Nanobody substitutions against a Chryseobacterium DUF6876 protein

The target was a DUF6876 family protein from Chryseobacterium, or possibly one domain of it. The site combined one face of a helix, rich in acidic and amide side chains, with neighboring strands and loops.

Target sequence: MMVRKALKNSANDLYDFYQYPEELHSYRGLISITLGIHDLITEENCSWILDVILENQQTLSDHNIQIWELYRIGQDTFNLTGSTDNGEVIFTCENQKFKSFWDYLQIIKKGYLLCLPVERNIY

Starting nanobody (VHH): QVQLVESGGGLVQAGGTLKLSCAASGSTLGFLYMAWYRQAPGKQRELVASITFLGRTAYADSVKGRFTISKDNAENTLYLRMNSLKPEDTAVYYCKANGYSGEGLPDYWGQGTQVTVSS

Computed backbone of the complex, before any changes:
């Protein structure tokens, strides 16, 4: 997990104020997303991350808890990984072109819900 | 209630072209995976072509370069364009889709459409 040591600025710190359950949103008729995820993908233009998550669920859905991490590796270049709750990497998508102010983002998949880390225990 | 209905089959001479369609209906249709299968008399049903949620395609070796799978999300329709048809392509062609809901990856199948390729 060497790339985590280089990360300095997390999007999760910008979106850490979701403290109460809210009505869930449907994403593409396939999965529920929290208000935090909805706001994140709208404001940061990063819905493509959710699309990659969904694209791979035919093979990954047996992992009920998935930790999805986007992390910077260059100026406008990121890697995306999916891991189990135990830290086993089960998916990698490298060299993604993406522009953001921040260097790191974690999204949690709990069954058929996507949420931010701050929301993990609310739902 | 998801329903899949195939059309576009028929009789065609070897070397010909057909375009199969599969119309999907039901409330709020999201599919992670759609595919065409075929079954010739006395044989097992086999995968012909598939397309993922983001549009990545795969083909059986026997049809690569001749068949093209595609989908129209606005019309909720799956297509198979079949070029350079051979007698060995004769089969019933089935549309398959996989949903993604709180109970897993349910399979939906159409009733099939016959394709007959004469020599």
């Amino acid at each position: 997990m060497m790339v985590r040591k280089a990360l300095k600025n997390s999007a999760n710190d910008l979106y850490d104020f979701y403290q109460y359950p809210e009505e869930l949103h449907s994403y593409r008729g396939l999965i529920s997303i929290t208000l935090g995820i909805h706001d994140l993908i709208t404001e940061e233009n990063c819905s493509w991350i959710l699309d990659v998550i969904l694209e791979n669920q035919q093979t990954l859905s047996d992992h009920n808890i998935q930790i999805w991490e986007l992390y910077r590796i260059g100026q406008d270049t990121f890697n995306l990984t999916g891991s189990t709750d135990n830290g086993e990497v089960i998916f990698t998508c490298e060299n993604q072109k993406f522009k953001s102010f921040w260097d790191y983002l974690q999204i949690i998949k709990k069954g058929y819900l996507l949420c931010l880390p701050v929301e993990r225990n609310i739902y | 209630q998801v329903q899949l209905v195939e059309s576009g089959g028929g009789l065609v001479q070897a070397g010909g072209t057909l375009k199969l369609s599969c119309a999907a209906s039901g409330s709020t249709l999201g599919f992670l995976y759609m595919a065409w299968y075929r079954q010739a008399p006395g044989k097992q049903r086999e995968l012909v072509a598939s397309i993922t949620f983001l549009g990545r395609t795969a083909y059986a070796d026997s049809v690569k370069g001749r068949f093209t799978i595609s989908k129209d999300n606005a019309e909720n329709t799956l297509y198979l364009r079949m070029n350079s048809l051979k007698p060995e392509d004769t089969a019933v062609y089935y549309c398959k889709a996989n949903g993604y809901s709180g109970e897993g990856l349910p399979d939906y199948w159409g009733q099939g459409t016959q394709v007959t390729v004469s020599s």

All structures and outcomes here were computed, and none was measured in a laboratory. Residues are numbered sequentially along each chain, without an antibody numbering scheme.

In the starting model, the binder's CDR2 gathered around target E55, with hydrogen bonds from T52 and the backbone of F53 and L54, and a salt bridge from R56. In CDR1, binder L32 rested against target L30, L54 and Q57, and binder Y33 against target Q58. In CDR3, binder Y100 lay among target L30, I31, L54, Q57 and Y112 and hydrogen bonded to target K109. Each round was built on the best design so far and compared with it, and every substitution was in the binder.

In round 1, when G30→F was modeled, the complex was greatly destabilized. This CDR1 glycine had only grazed target R28 and L30, and the variant could not be placed reliably. There may have been no room for a ring, or the loop may have needed a backbone shape that glycine adopts easily.

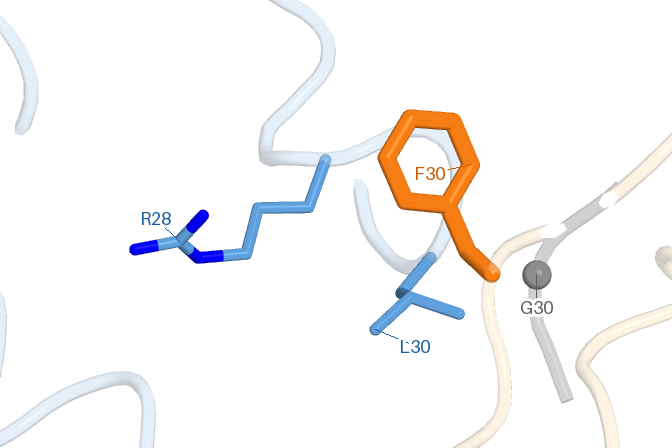
G30→F beside target R28 and L30, with the old residue in gray, the new side chain in orange and target residues in blue. The close-ups each come from a single predicted structure, whose polar contacts are dashed; the text counts only contacts that most of the models share.

After T28→I/L29→N in round 2, the binder was predicted to bind more loosely. In CDR1, T28 had brushed target G29, while L29 had no lasting partner. The variant's position was uncertain, so the contacts did not explain the loss, and neither substitution could be singled out.

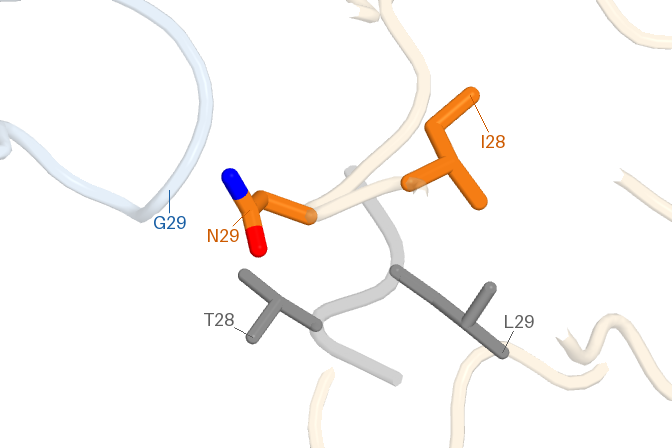
T28→I/L29→N near target G29.

With S101→R/E103→L in round 3, the binder was expected to bind much less tightly. The backbone of binder S101 had hydrogen bonded to target Y112, whereas binder E103 had made no regular contact. No dependable binding mode emerged. Added bulk and a more positive charge may each have disturbed CDR3.

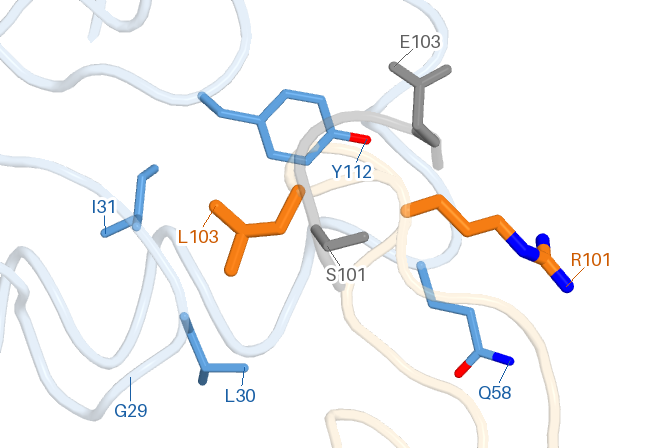
S101→R/E103→L laid onto the earlier pose, with target G29, L30, I31, Q58 and Y112.

In round 4, modeling L54→F destabilized the complex. The binder's leucine had leaned on target E55 and hydrogen bonded to it through the backbone. Phenylalanine is also hydrophobic, but its rigid ring perhaps fitted less well against the helix, although the variant's placement was too uncertain to tell. The starting design remained the best so far.

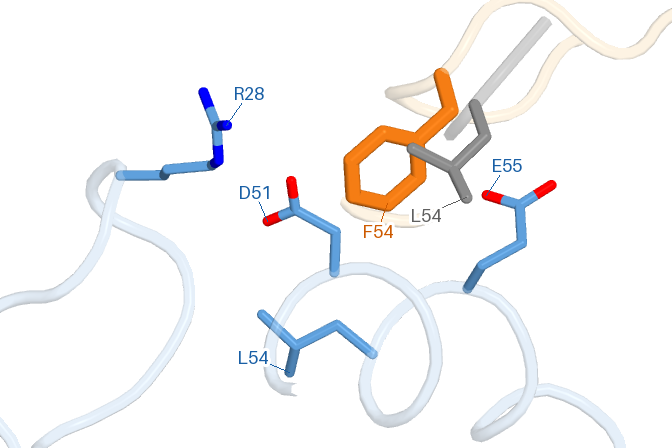
Binder L54→F with target R28, D51, L54 and E55.

After L29→N/G104→R in round 5, the binder was predicted to bind tighter. Where the leucine had lacked a partner, binder N29 lay against target Y112 and hydrogen bonded to it, as an amide can and a leucine side chain cannot. In CDR3, G104 had skimmed the same tyrosine, while R104 made no consistent contact.

Elsewhere, binder G30 gained a backbone-to-backbone hydrogen bond with target G29, and binder N98 met and hydrogen bonded to target Q58. The CDR2 backbone bonds to target E55 were lost, as was the contact of binder Y100 with target L30. The contacts pointed toward N29, but this pair did not isolate it, and it had lost alongside T28→I. Both substitutions were carried forward.

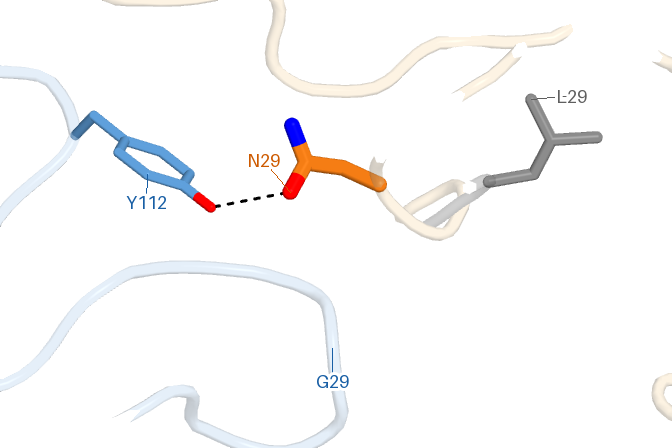
L29→N with target G29 and Y112, the old binder laid onto the new pose.

With N98→G/G102→T in round 6, the binder was expected to bind much less tightly. Glycine removed the CDR3 amide that had bonded to target Q58, and T102 lost the glycine's faint touch on target Y112. The binder shifted, bringing its R104 against that tyrosine while its N29 and G30 lost their hydrogen bonds. Changes in one loop had apparently dislodged another.

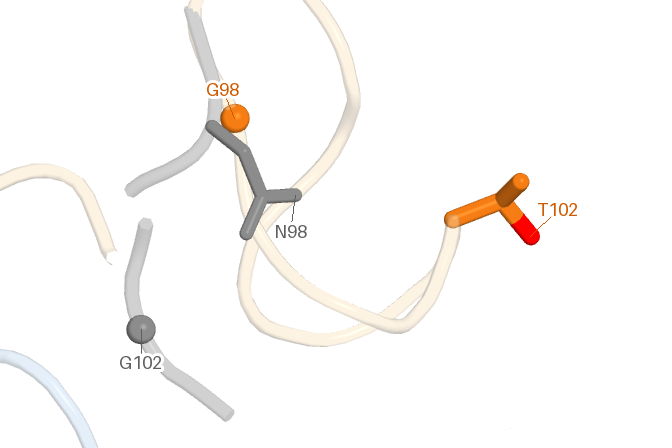
N98→G/G102→T, the old binder laid onto the new pose, with no target residue close enough to draw.

When L54→Y/Y100→N was modeled in round 7, the complex was strongly destabilized. Binder L54 had rested on target D51 and E55, while binder Y100 had contacted target I31 and Y112 and bonded to K109. The variant found no convincing pose. Asparagine lacks tyrosine's reach and broad surface, but the new ring in CDR2 could also have contributed.

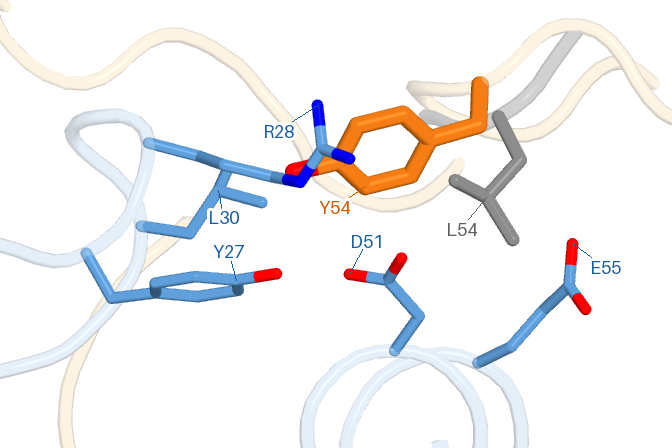
L54→Y laid onto the earlier pose, with target Y27, R28, L30, D51 and E55.

After G55→D/A58→S in round 8, predicted binding became tighter. Neither CDR2 position held a steady contact with the target before or after, so the contacts did not explain the gain. The more polar side chains may have influenced the loop's own shape. Both joined the best design so far.

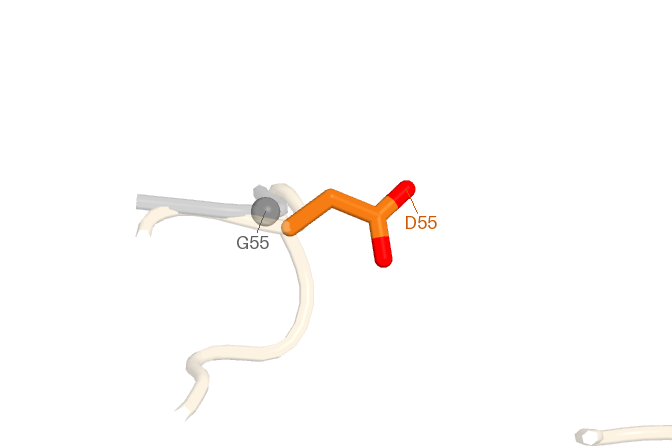
G55→D, with no target residue close enough to draw.

With L54→T/Y100→R in round 9, much weaker binding was expected, and the binder had no reliable placement. Threonine offered less surface than leucine to target D51 and E55. Arginine replaced the ring that had met target I31 and Y112, and might have been repelled by target K109. Either substitution could have caused the loss.

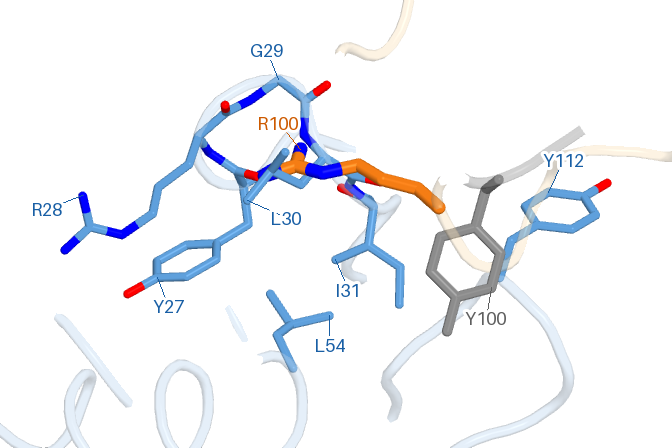
Y100→R laid onto the earlier pose, with target residues including L30, I31, L54 and Y112.

In round 10, when Y33→G was modeled, the complex was severely destabilized. This CDR1 tyrosine had lain against target Q58, and without it no clear binding mode appeared. As a lone substitution, it showed that the position mattered, probably because the ring covered the glutamine, supported the loop, or both.

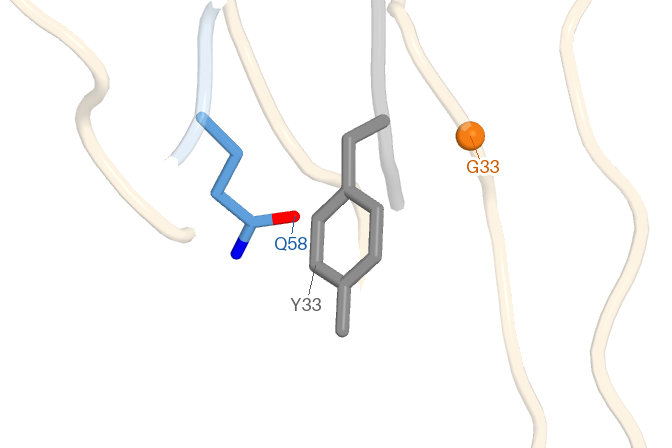
Y33→G beside target Q58.

After F31→S/G102→S in round 11, the binder was predicted to bind far more loosely. Binder F31 had only brushed target L30, and binder G102 target Y112, yet the variant could not be positioned with confidence. Such light contacts did not account for the loss, which might have arisen within the binder's loops.

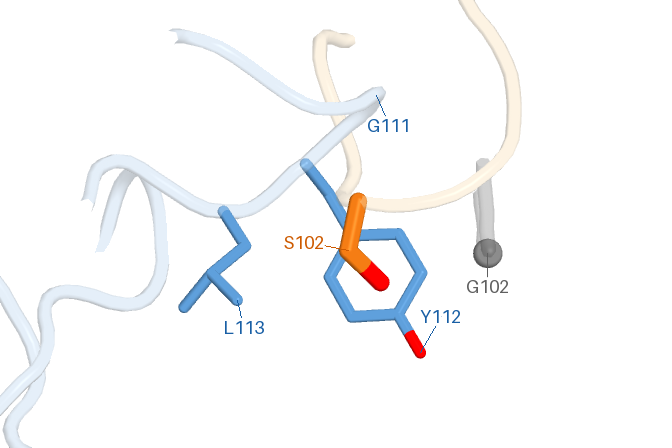
G102→S laid onto the earlier pose, with target G111, Y112 and L113.

With E103→D in round 12, the binder was expected to bind more tightly. The CDR3 glutamate had hovered at the edge of target N64, G111 and Y112. Aspartate settled against target G111 and hydrogen bonded to the backbone of Y112. With the charge unchanged, a side chain shorter by one methylene seemed to place the carboxylate better. The substitution was kept.

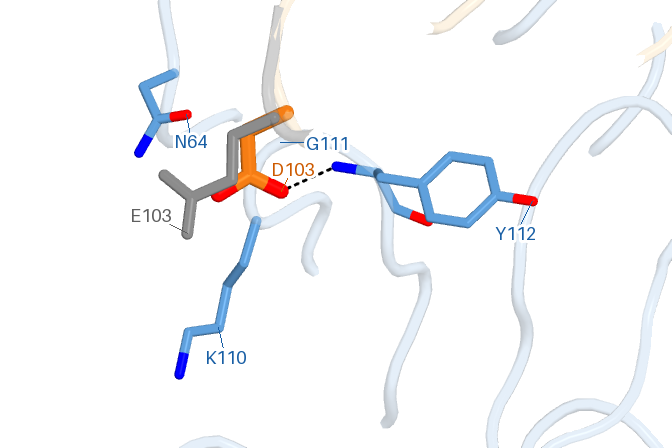
E103→D with target N64, K110, G111 and Y112.

Modeling N29→V/L54→A in round 13 greatly destabilized the complex. Valine gave up the asparagine's hydrogen bond and packing with target Y112 and merely grazed target G29. Alanine scarcely reached target E55, where leucine had covered both D51 and E55. CDR1 and CDR2 both lost contact, so their shares could not be separated.

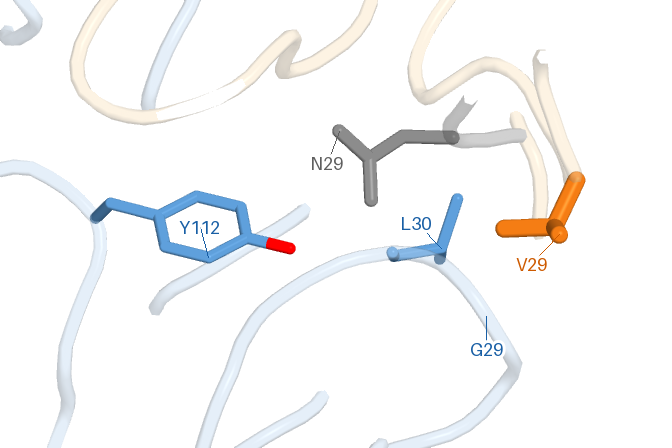
N29→V with target G29, L30 and Y112.

After N29→L/F53→R in round 14, predicted binding was much looser, with no trustworthy pose. Binder F53 had spread across target R28, L30, D51, L54 and E55. Despite the nearby acids, arginine was probably a poor replacement for a ring lying on leucines. The amide that bonded to target Y112 was removed too, however, which clouded that reading.

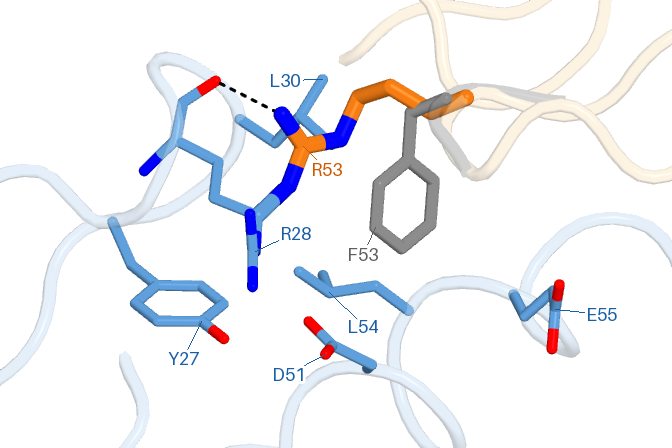
F53→R with target Y27, R28, L30, D51, L54 and E55.

With S101→A/D103→L in round 15, the binder was expected to bind far less tightly. Binder S101 by then had no persistent contact, and alanine added none. L103 sat only loosely near target N64, K110, G111 and Y112. Its side chain could not accept the aspartate's hydrogen bond from the target backbone, a plausible but unisolated cause.

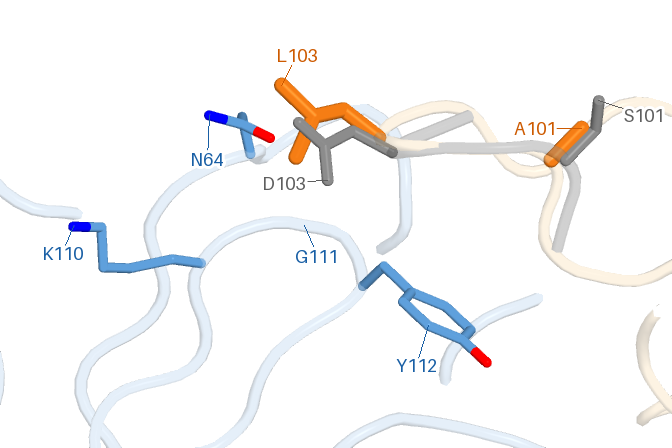
S101→A/D103→L with target N64, K110, G111 and Y112.

When L32→Y/D103→L was modeled in round 16, the complex was sharply destabilized. Binder L32 had nestled against target L30 and L54, whereas tyrosine lay along target Q57 and Q58 and bonded to the Q57 backbone. L103 hardly reached target Y112, and binder N29 lost its hold there. Binder Y100 gained packing with target L54 and K109 but lost its hydrogen bond to the lysine. The new contacts evidently did not repay the losses.

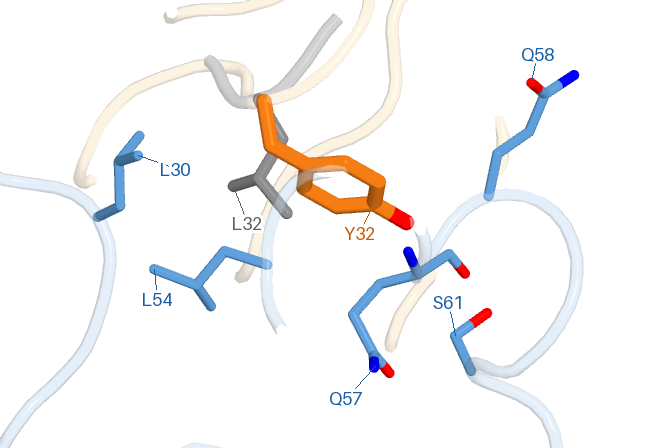
L32→Y with target L30, L54, Q57, Q58 and S61.

After D55→G/R104→G in round 17, the binder was predicted to bind much more loosely. Neither position engaged the target steadily in either form, yet binder N29 came away from target Y112, and binder R56 lost its packing with target E55. Restoring the glycines may have made the loops too flexible to hold those residues in place, though either reversal might have dominated.

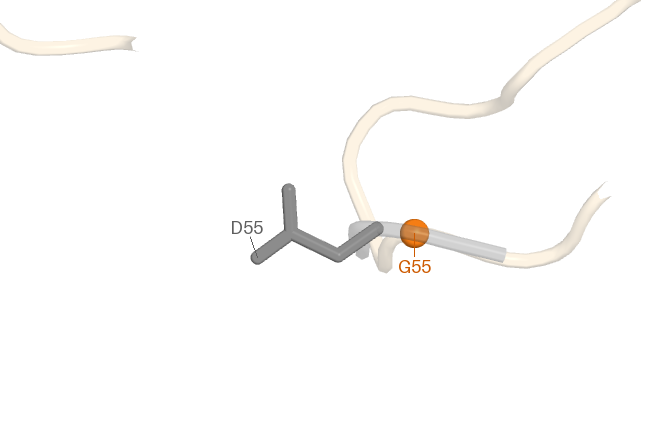
D55→G, with no target residue near enough to draw.

With N29→L in round 18, the binder was expected to bind much less tightly. Leucine lost the hydrogen bond and packing with target Y112 and only skimmed target G29 and L30, while binder T52 lost its packing with target E55. This reversal isolated position 29 and supported the inference that its amide helped anchor CDR1.

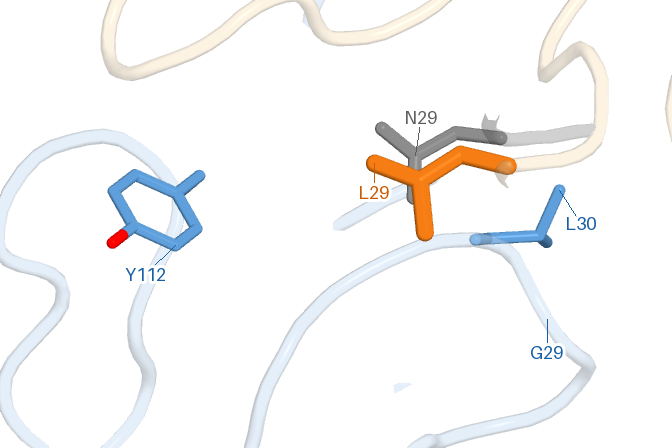
N29→L with target G29, L30 and Y112.

The best design overall came from round 12. It carried L29→N/G55→D/A58→S/E103→D/G104→R, had a confidently modeled interface, and was predicted to bind far better than the starting nanobody.

Final sequence: QVQLVESGGGLVQAGGTLKLSCAASGSTNGFLYMAWYRQAPGKQRELVASITFLDRTSYADSVKGRFTISKDNAENTLYLRMNSLKPEDTAVYYCKANGYSGDRLPDYWGQGTQVTVSS

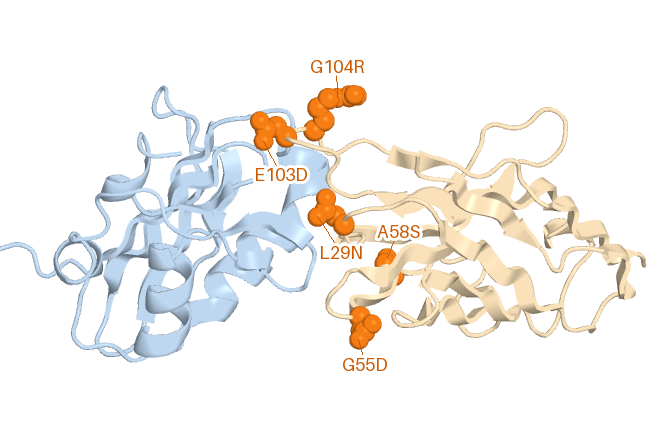
The whole final complex, with the target in pale blue, the binder in pale orange and side chains that differ from the start as orange spheres.

Taken together, the predictions favored short polar side chains facing the target's G111 and Y112 loop, namely asparagine at binder position 29 and aspartate at 103, each supported by a lone substitution. Lone substitutions also favored binder G30, which bonded to the target G29 backbone, over phenylalanine; binder Y33, on target Q58, over glycine; and binder L54, on target D51 and E55, over phenylalanine.

The other preferences rested on modeled contacts or paired substitutions. The target's L30 and L54 were covered by the binder's aliphatic L32 and aromatic F53. Target E55 took a hydrogen bond from binder T52 and a salt bridge from binder R56. Binder Y100 offered a ring to target I31 and Y112 and a hydrogen bond to K109, while binder L105 lay against target Q57 and S61.

The predictions disfavored designs with aliphatic residues at binder positions 29 or 103, larger or smaller replacements for the leucine at 54, tyrosine at 32, or no ring at 53 or 100. They also favored keeping binder D55 and R104 over returning both to glycine, even though neither held the target directly.